# A nanobody against the RelE/StbE mRNA interferase

A phenylalanine on the N-terminal strand of the mRNA interferase RelE/StbE from Halanaerobiales lay at the heart of this site, beside lysine-rich helical surfaces. A nanobody directed at it was changed over successive rounds, each compared with the best design so far, here called the working design. All structures and binding effects below were predicted by computation, and none was measured.

Target: MKLKFHPEVKNDIDNLDGSVKPRLKSTLNKIKRSPELGKPLGNKSGIDLSGCLKIYFYRKKYRVVYQIMNEEEVMVWSVGKREDQVVYISAYKRILEKGR

Starting nanobody: QVQLQESGGGLVQAGGSLRLSCAASGGTLSYYDTAWFRQAPGKAREFAAGIRSIFSDIDYEDSVKGRFTISRDNAKNTMYLQMNSLKPEDTAVYYCAAQRPSLYDGLKSESLLDYWGKGTQVTVSS

Folding the sequences together gives this model.
């Protein structure tokens, strides 16, 4: 599968501590090989991420929100801390921009 | 929509050096995978060097490794190609190009790049 990113994911990653980045790279490789292993997301409190998946990494402190776009392509929408709703809000906003 | 403009081309003797610039407007260059392509007379446009957004990974075409250096200055929203030890075979129009970020895919294939500059001529005399 081809793994593509929303451009603002650059900022998500730059905000991570240096120790997290190798674990993120390992997790992105897992998503590229086996994107179906993520847990499905849904609509919660008006944040509709139906059709998206998540995977936790780095002792489940962080997560990647992504979507299987077609048979060849996966889109990464956001990366962030597990305890922070910013990752879901960011994914939602970026998807709405791209849905245009 | 990001727009790209090259500068710094010219005529140089073999063994010489040139530095190409690619200035971006309408978008932030570091948010994209970016590359230099070149097209020699009568040949297809081909990848020379590239730098990816997400982890800043850099790739070079084998014939330019050790001679060319790609870099970015994010404060100036500009990408560079430092070309040293130039050979007549390096004579080409050089283009900067950009694509949406990818982990390992695209970048080296002309057909996958979303944004292109107009090109700048580099001529290396023997």
């Amino acid at each position: 599968m081809k793994l593509k990113f929303h451009p603002e994911v650059k900022n998500d990653i730059d905000n991570l501590d240096g120790s997290v980045k190798p674990r993120l790279k390992s997790t992105l490789n897992k998503i590229k090989r086996s994107p179906e292993l993520g847990k499905p997301l849904g609509n919660k409190s008006g944040i509709d991420l139906s059709g998206c998946l998540k995977i936790y990494f780095y002792r489940k402190k962080y997560r990647v929100v992504y979507q299987i776009m077609n048979e060849e392509e996966v889109m990464v929408w956001s990366v962030g801390k597990r305890e922070d709703q910013v990752v879901y809000i960011s994914a939602y906003k970026r998807i709405l921009e791209k849905g245009r | 929509q990001v727009q790209l403009q090259e500068s710094g081309g010219g005529l140089v003797q073999a063994g010489g050096s040139l530095r190409l610039s690619c200035a971006a407007s309408g978008g932030t260059l570091s948010y994209y995978d970016t590359a230099w392509f070149r097209q020699a007379p009568g040949k297809a446009r081909e990848f020379a060097a590239g730098i990816r957004s997400i982890f800043s990974d850099i790739d070079y075409e084998d014939s330019v490794k050790g001679r060319f250096t790609i870099s970015r200055d994010n404060a100036k929203n500009t990408m560079y190609l430092q070309m040293n030890s130039l050979k007549p075979e390096d004579t080409a129009v050089y283009y900067c190009a950009a694509q949406r970020p990818s982990l390992y895919d695209g970048l080296k294939s002309e057909s996958l790049l979303d944004y292109w500059g107009k090109g700048t001529q580099v001529t290396v005399s023997s």

Residues are numbered sequentially along each chain, without an antibody numbering scheme, and all substitutions were in the binder. At the start, the binder's CDR3 ran along the target's strand at L3 and F5. In CDR2, I54 and F55 lay against the target's helices, while Y31 of CDR1 rested on target P7, K10 and N11.

## The surface around target F5 and K10

Round 1 made P101L in CDR3, and computed binding went up. Proline had packed on target F5 and P7 and formed a backbone hydrogen bond with F5. Leucine kept the packing, although that bond disappeared, as did one from the binder's S53 backbone to target K10. The contacts did not explain the gain, but a flexible hydrophobic side chain may fit this patch better. L101 entered the working design.

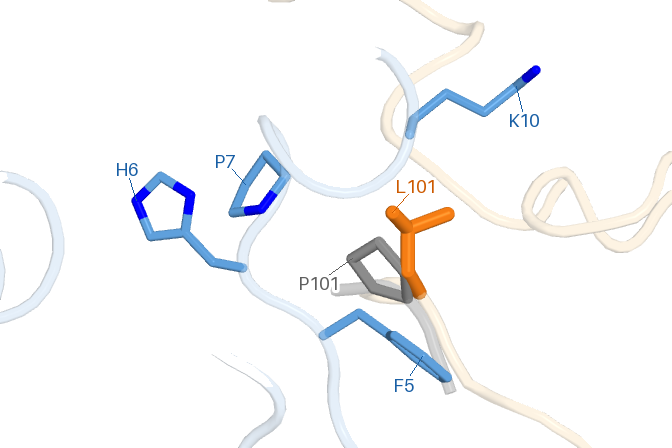
P101L is shown beside target F5, H6, P7 and K10, with the old side chain gray, the new one orange and target residues blue. In every panel, a dashed line is a polar contact in that particular model; the discussion ignores those that don't recur across predictions.

In round 2, S53A in CDR2 was predicted to be very damaging. Serine had packed against target K10, which alanine hardly reached. The binder's Y31 and L101 also lost target P7, and its L103 lost packing on target L3. The hydroxyl may help set the loop's position, so serine stayed.

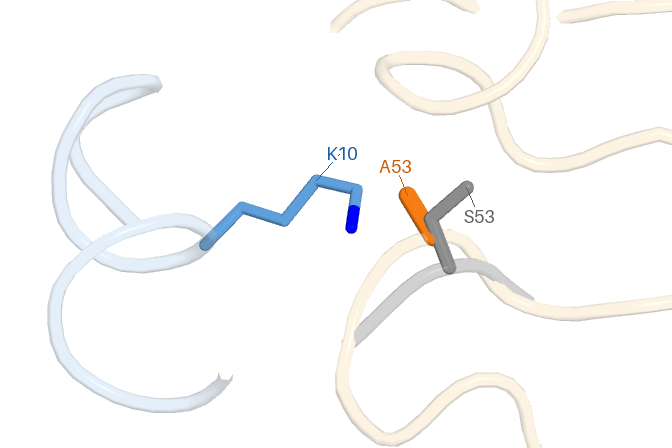
S53A is shown with target K10.

Round 3 tried S53Y, and predicted affinity was much lower. Tyrosine still packed on target K10, and binder S56 and Y104 picked up contacts. However, Y31 lost a hydrogen bond to target N11, I54 left target I13, and D57 lost its salt bridge to target K25. The bulky ring probably displaced its neighbours, and it was dropped.

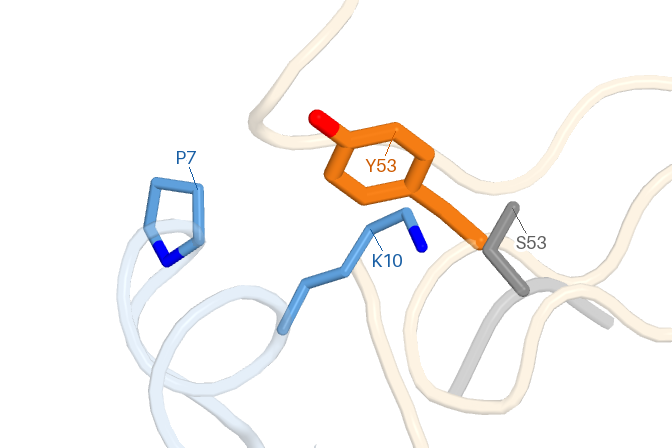
S53Y is shown near target P7 and K10.

L101F, in round 4, was disfavored by the calculation. The ring added target K10 to leucine's contacts with F5 and P7, and CDR3 gained backbone hydrogen bonds to the target strand. Meanwhile, binder Y31 lost its hold on target P7 and its bond to N11, and binder L103 shifted from target L3 to K4. The larger residue seemed to rearrange the interface without improving its fit.

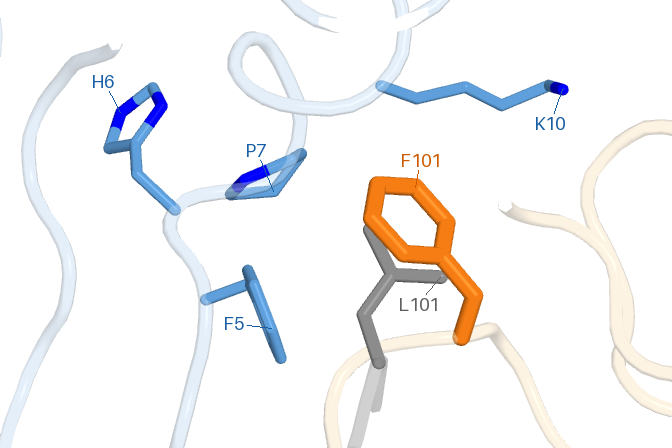
L101F is shown against target F5, H6, P7 and K10.

With L101V in round 5, computed binding fell sharply. No reliable complex was obtained, so there were no new contacts to inspect. Valine, shorter and branched close to the backbone, may be unable to cover target F5 and P7 as leucine did. Leucine was retained.

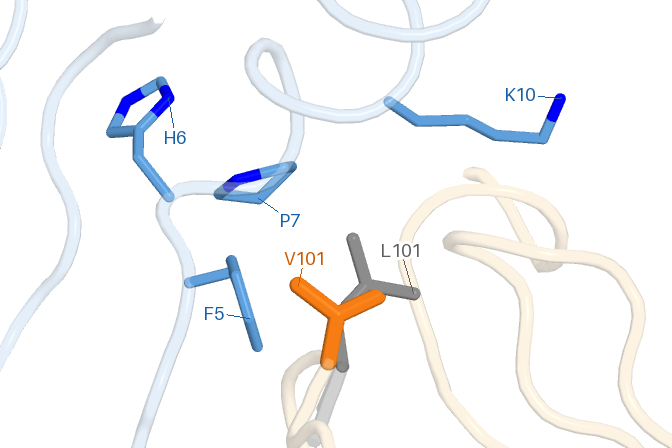
L101V is shown with target F5, H6, P7 and K10.

## The hydrophobic face of the helices

Round 6 combined I54W+Y104Q, which was predicted to impair binding severely. I54 had nestled among target F5, V9, K10 and I13, while Y104 in CDR3 had hydrogen-bonded to target N29 and packed on K32. The variant could not be placed with confidence and was discarded. Tryptophan may have been too large for that space, but the substitutions were not separated.

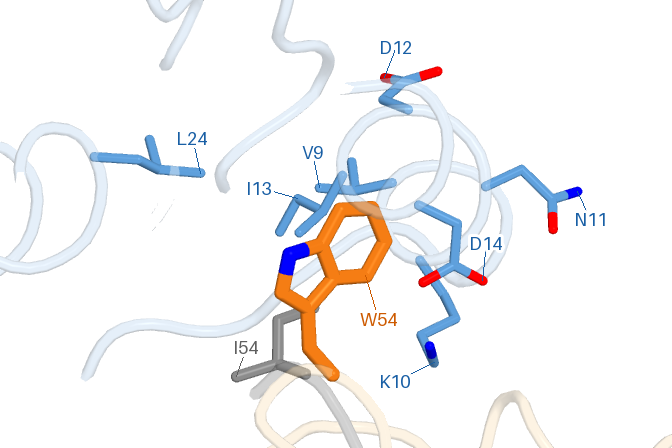
I54W is shown with the variant laid onto the earlier design's pose, among target V9, K10, N11, D12, I13, D14 and L24.

F55H in round 7 was strongly disfavored by the calculation. Phenylalanine had covered target I13, L24, K25 and L28, and with histidine no dependable binding mode emerged. A polar ring is probably a poor partner for these aliphatic side chains, including the hydrocarbon stem of the lysine. F55 stayed.

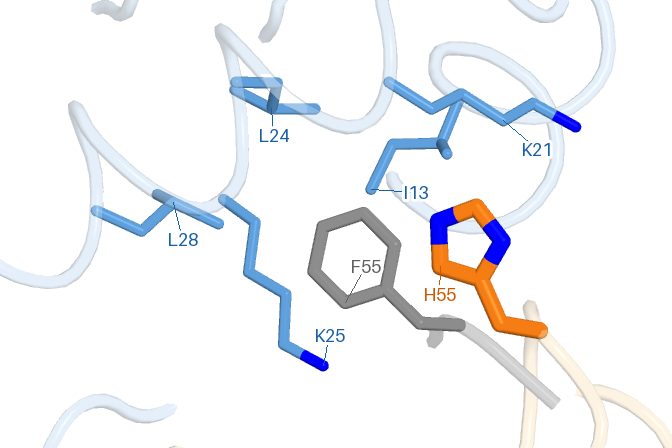
F55H is shown with the variant laid onto the earlier design's pose, near target I13, K21, L24, K25 and L28.

## The polar rim and the flanking loop positions

Round 8 introduced S30R in CDR1, and predicted affinity was higher. Serine had only grazed target K10. Arginine packed along it, hydrogen-bonded to target N11 and formed a salt bridge with target D14, and the binder's S53 backbone regained its bond to K10. These polar contacts apparently outweighed the nearness of two positive charges. R30 was carried forward.

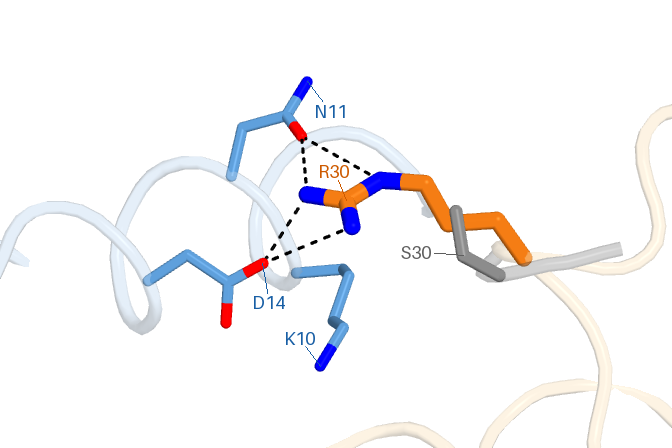
S30R is shown beside target K10, N11 and D14.

Y115W in round 9 left computed binding about the same. Neither aromatic residue made lasting contact with the target from this CDR3 position. Binder Y31 gained packing on target N11, while the binder's R100 lost its packing on target K4 and its salt bridge to E73. The substitution was not kept.

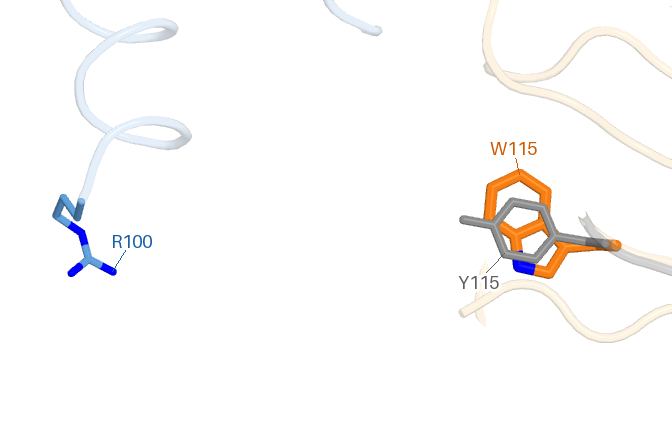
Y115W is shown with the target's own R100.

In round 10, D57P+Y104G was predicted to be highly damaging. D57 had formed a salt bridge with target K25, and Y104 had engaged target N29 and K32. The variant gave no trustworthy pose and was set aside. Besides removing those side chains, proline restricts a backbone and glycine loosens one, so either loop could have been disturbed.

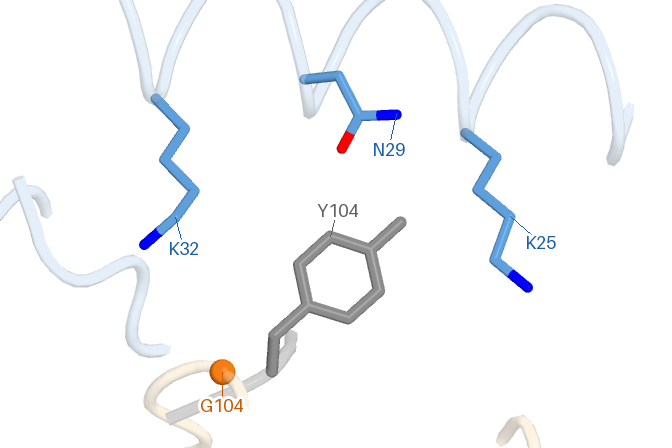
Y104G is shown with the variant laid onto the earlier design's pose, near target K25, N29 and K32.

Round 11 paired R30N+S102T, and computed binding went down. Asparagine still packed on target K10 but lacked arginine's bonds to N11 and D14. Threonine, like serine, only brushed the target strand, and binder R100 lost target K4 and E73. The shorter, uncharged residue at 30 was a plausible cause, though a contribution from threonine could not be excluded. Neither was adopted.

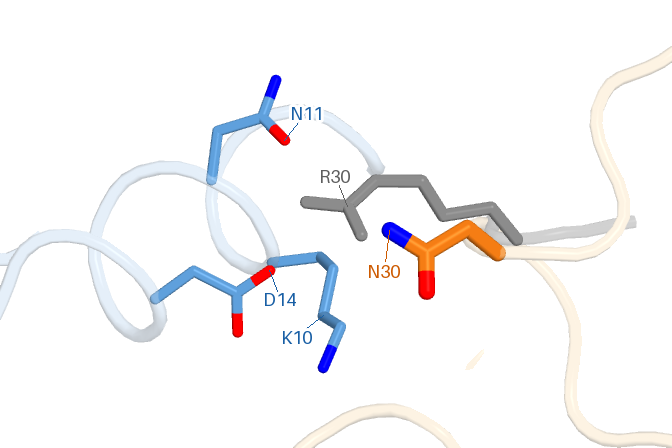
R30N is shown beside target K10, N11 and D14.

## Around target L28 and the strand edge

For F55Y+S56T in round 12, predicted affinity was far lower. F55 had lain on the patch around target L24 and L28, and S56 had hydrogen-bonded to target K10. The variant's placement was too uncertain to read contacts from. A hydroxyl on the ring might suit that greasy surface as poorly as histidine did, but threonine could also have been responsible. The working design was unchanged.

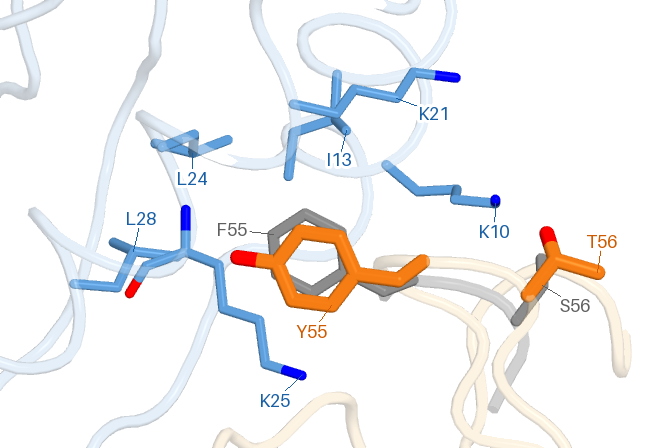
F55Y+S56T is shown with target K10, I13, K21, L24, K25 and L28.

Round 13 made L103F+L112D in CDR3, a pair predicted to be advantageous. Leucine 103 had packed on target L3, F5 and L28. Phenylalanine kept these, extended to target K25 and N29, and made a backbone hydrogen bond with L3. Binder Y31 gained packing on target N11, whereas D57 lost target K25 and Y104 lost target N29. Position 112 had no persistent contact before or after. Fuller packing by the ring was an attractive explanation, but extra negative charge might also suit this lysine-rich site. Both substitutions joined the working design.

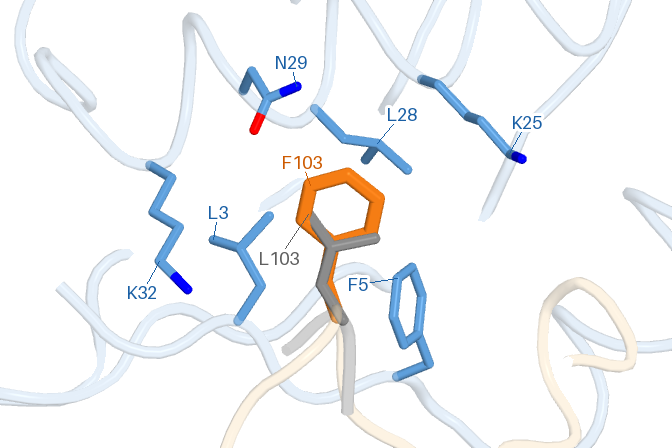
L103F is shown among target L3, F5, K25, L28, N29 and K32.

S53N+Y104Q, in round 14, was predicted to be tolerated, with no clear gain. Asparagine preserved the backbone hydrogen bond to target K10. Y104 by now scarcely touched the target, and glutamine merely skimmed target N29 and K32, so there was probably little to lose. Binder F103 gained packing on target K32 but lost its backbone bond to L3. The pair was not kept.

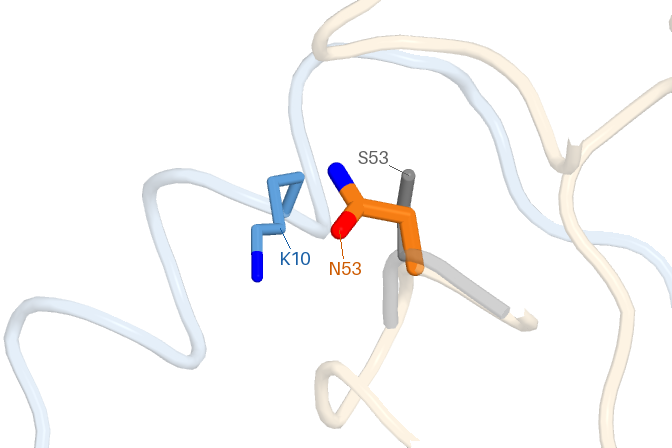
S53N is shown with target K10.

Round 15 tested S102G, and computed binding dropped steeply. Serine had packed on target K4, whereas glycine made only glancing contact with the strand. Binder L101 lost target P7, Y31 lost packing on target N11, and S56 lost its bond to target K10. Glycine may have loosened the backbone between L101 and F103, so serine remained.

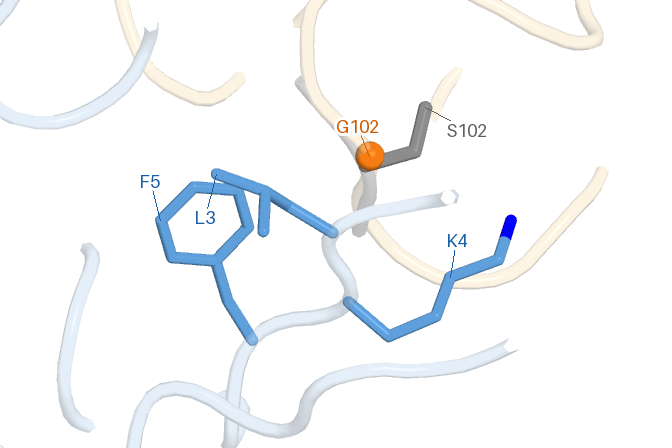
S102G is shown along target L3, K4 and F5.

## The edges of the footprint

K108M in round 16 made little difference to predicted affinity. Neither residue held the target from this part of CDR3. Salt bridges appeared from binder D57 to target K25 and from D112 to target K2, and Y104 packed on K2, while I54, F55 and S56 each lost contact with part of the target's first helix. These shifts may have offset one another, and lysine stayed.

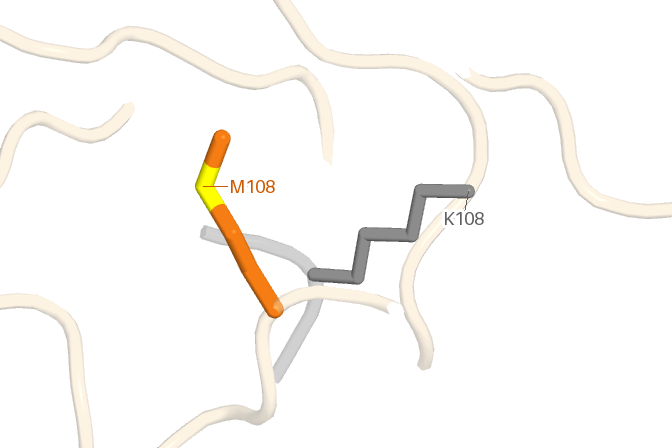
K108M is shown with no target residue close enough to be drawn.

In round 17, Y31K was predicted to be tolerated without improving binding. Tyrosine had packed on target P7, K10 and N11 and hydrogen-bonded to N11. Lysine kept P7 and formed a salt bridge with target E8, apparently an even exchange. Tyrosine was retained.

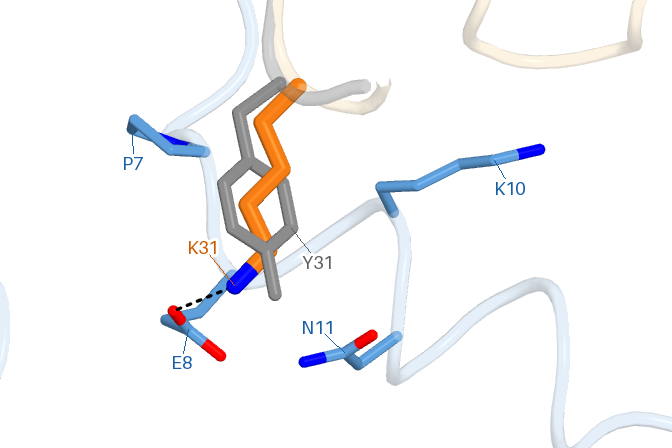
Y31K is shown near target P7, E8, K10 and N11.

Round 18 made S53N alone, and computed binding was essentially unchanged. The backbone bond to target K10 persisted, though binder Y31 lost packing on target N11. Set beside alanine and tyrosine, this suggested a preference for a compact polar residue, and it implied that Y104Q had been roughly neutral in round 14. Serine stayed.

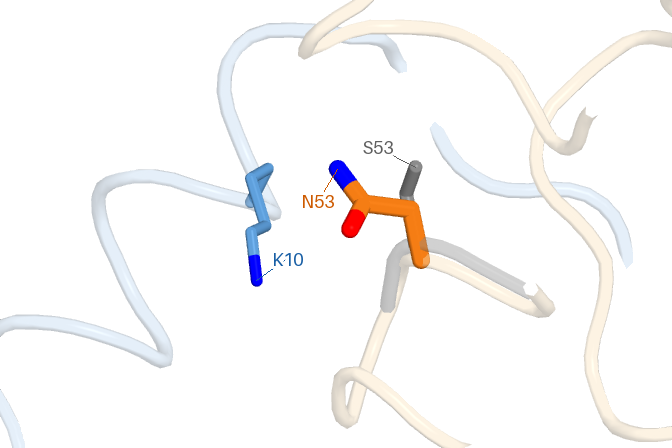
S53N is shown beside target K10.

## What the target wants from a binder

The best design was that of round 13, carrying S30R+P101L+L103F+L112D. Its predicted affinity was far higher than that of the starting nanobody, and its interface was modelled with confidence.

Final nanobody: QVQLQESGGGLVQAGGSLRLSCAASGGTLRYYDTAWFRQAPGKAREFAAGIRSIFSDIDYEDSVKGRFTISRDNAKNTMYLQMNSLKPEDTAVYYCAAQRLSFYDGLKSESDLDYWGKGTQVTVSS

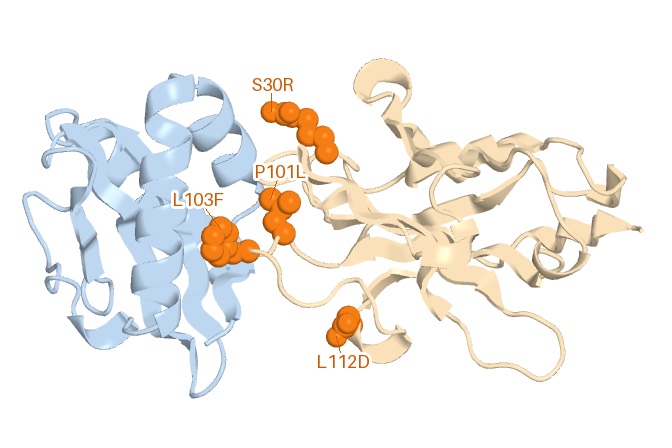
The whole final complex is shown with the target pale blue, the binder pale orange and the side chains that differ from the start as orange spheres.

The predictions favored a closely fitted hydrophobic core. Binder I54 covered target F5, V9 and I13, and F55 supplied a nonpolar ring for the surface around target L24 and L28. Leucine suited target F5 and P7 better than proline, valine or phenylalanine at 101. F103 spanned the strand and the helix bearing target L28, although its predicted benefit was seen only together with D112. Both L101 and F103 also made backbone hydrogen bonds to the strand in the final model.

At the rim, the calculation favored a long positive side chain at 30 to reach target N11 and D14, serine or asparagine at 53, and serine over glycine at 102. Binder R100 and D105 formed salt bridges with target E73 and K32, but were never varied. Positions 31, 108 and 115 accepted the substitutions tried, as did 104 in the design carrying F103 and D112.

The predictions argued against alanine or a bulky ring at 53, histidine at 55 and glycine at 102. Tryptophan at 54, tyrosine at 55, threonine at 56, proline at 57 and glycine at 104 also called for caution, though each appeared only within a strongly disfavored pair.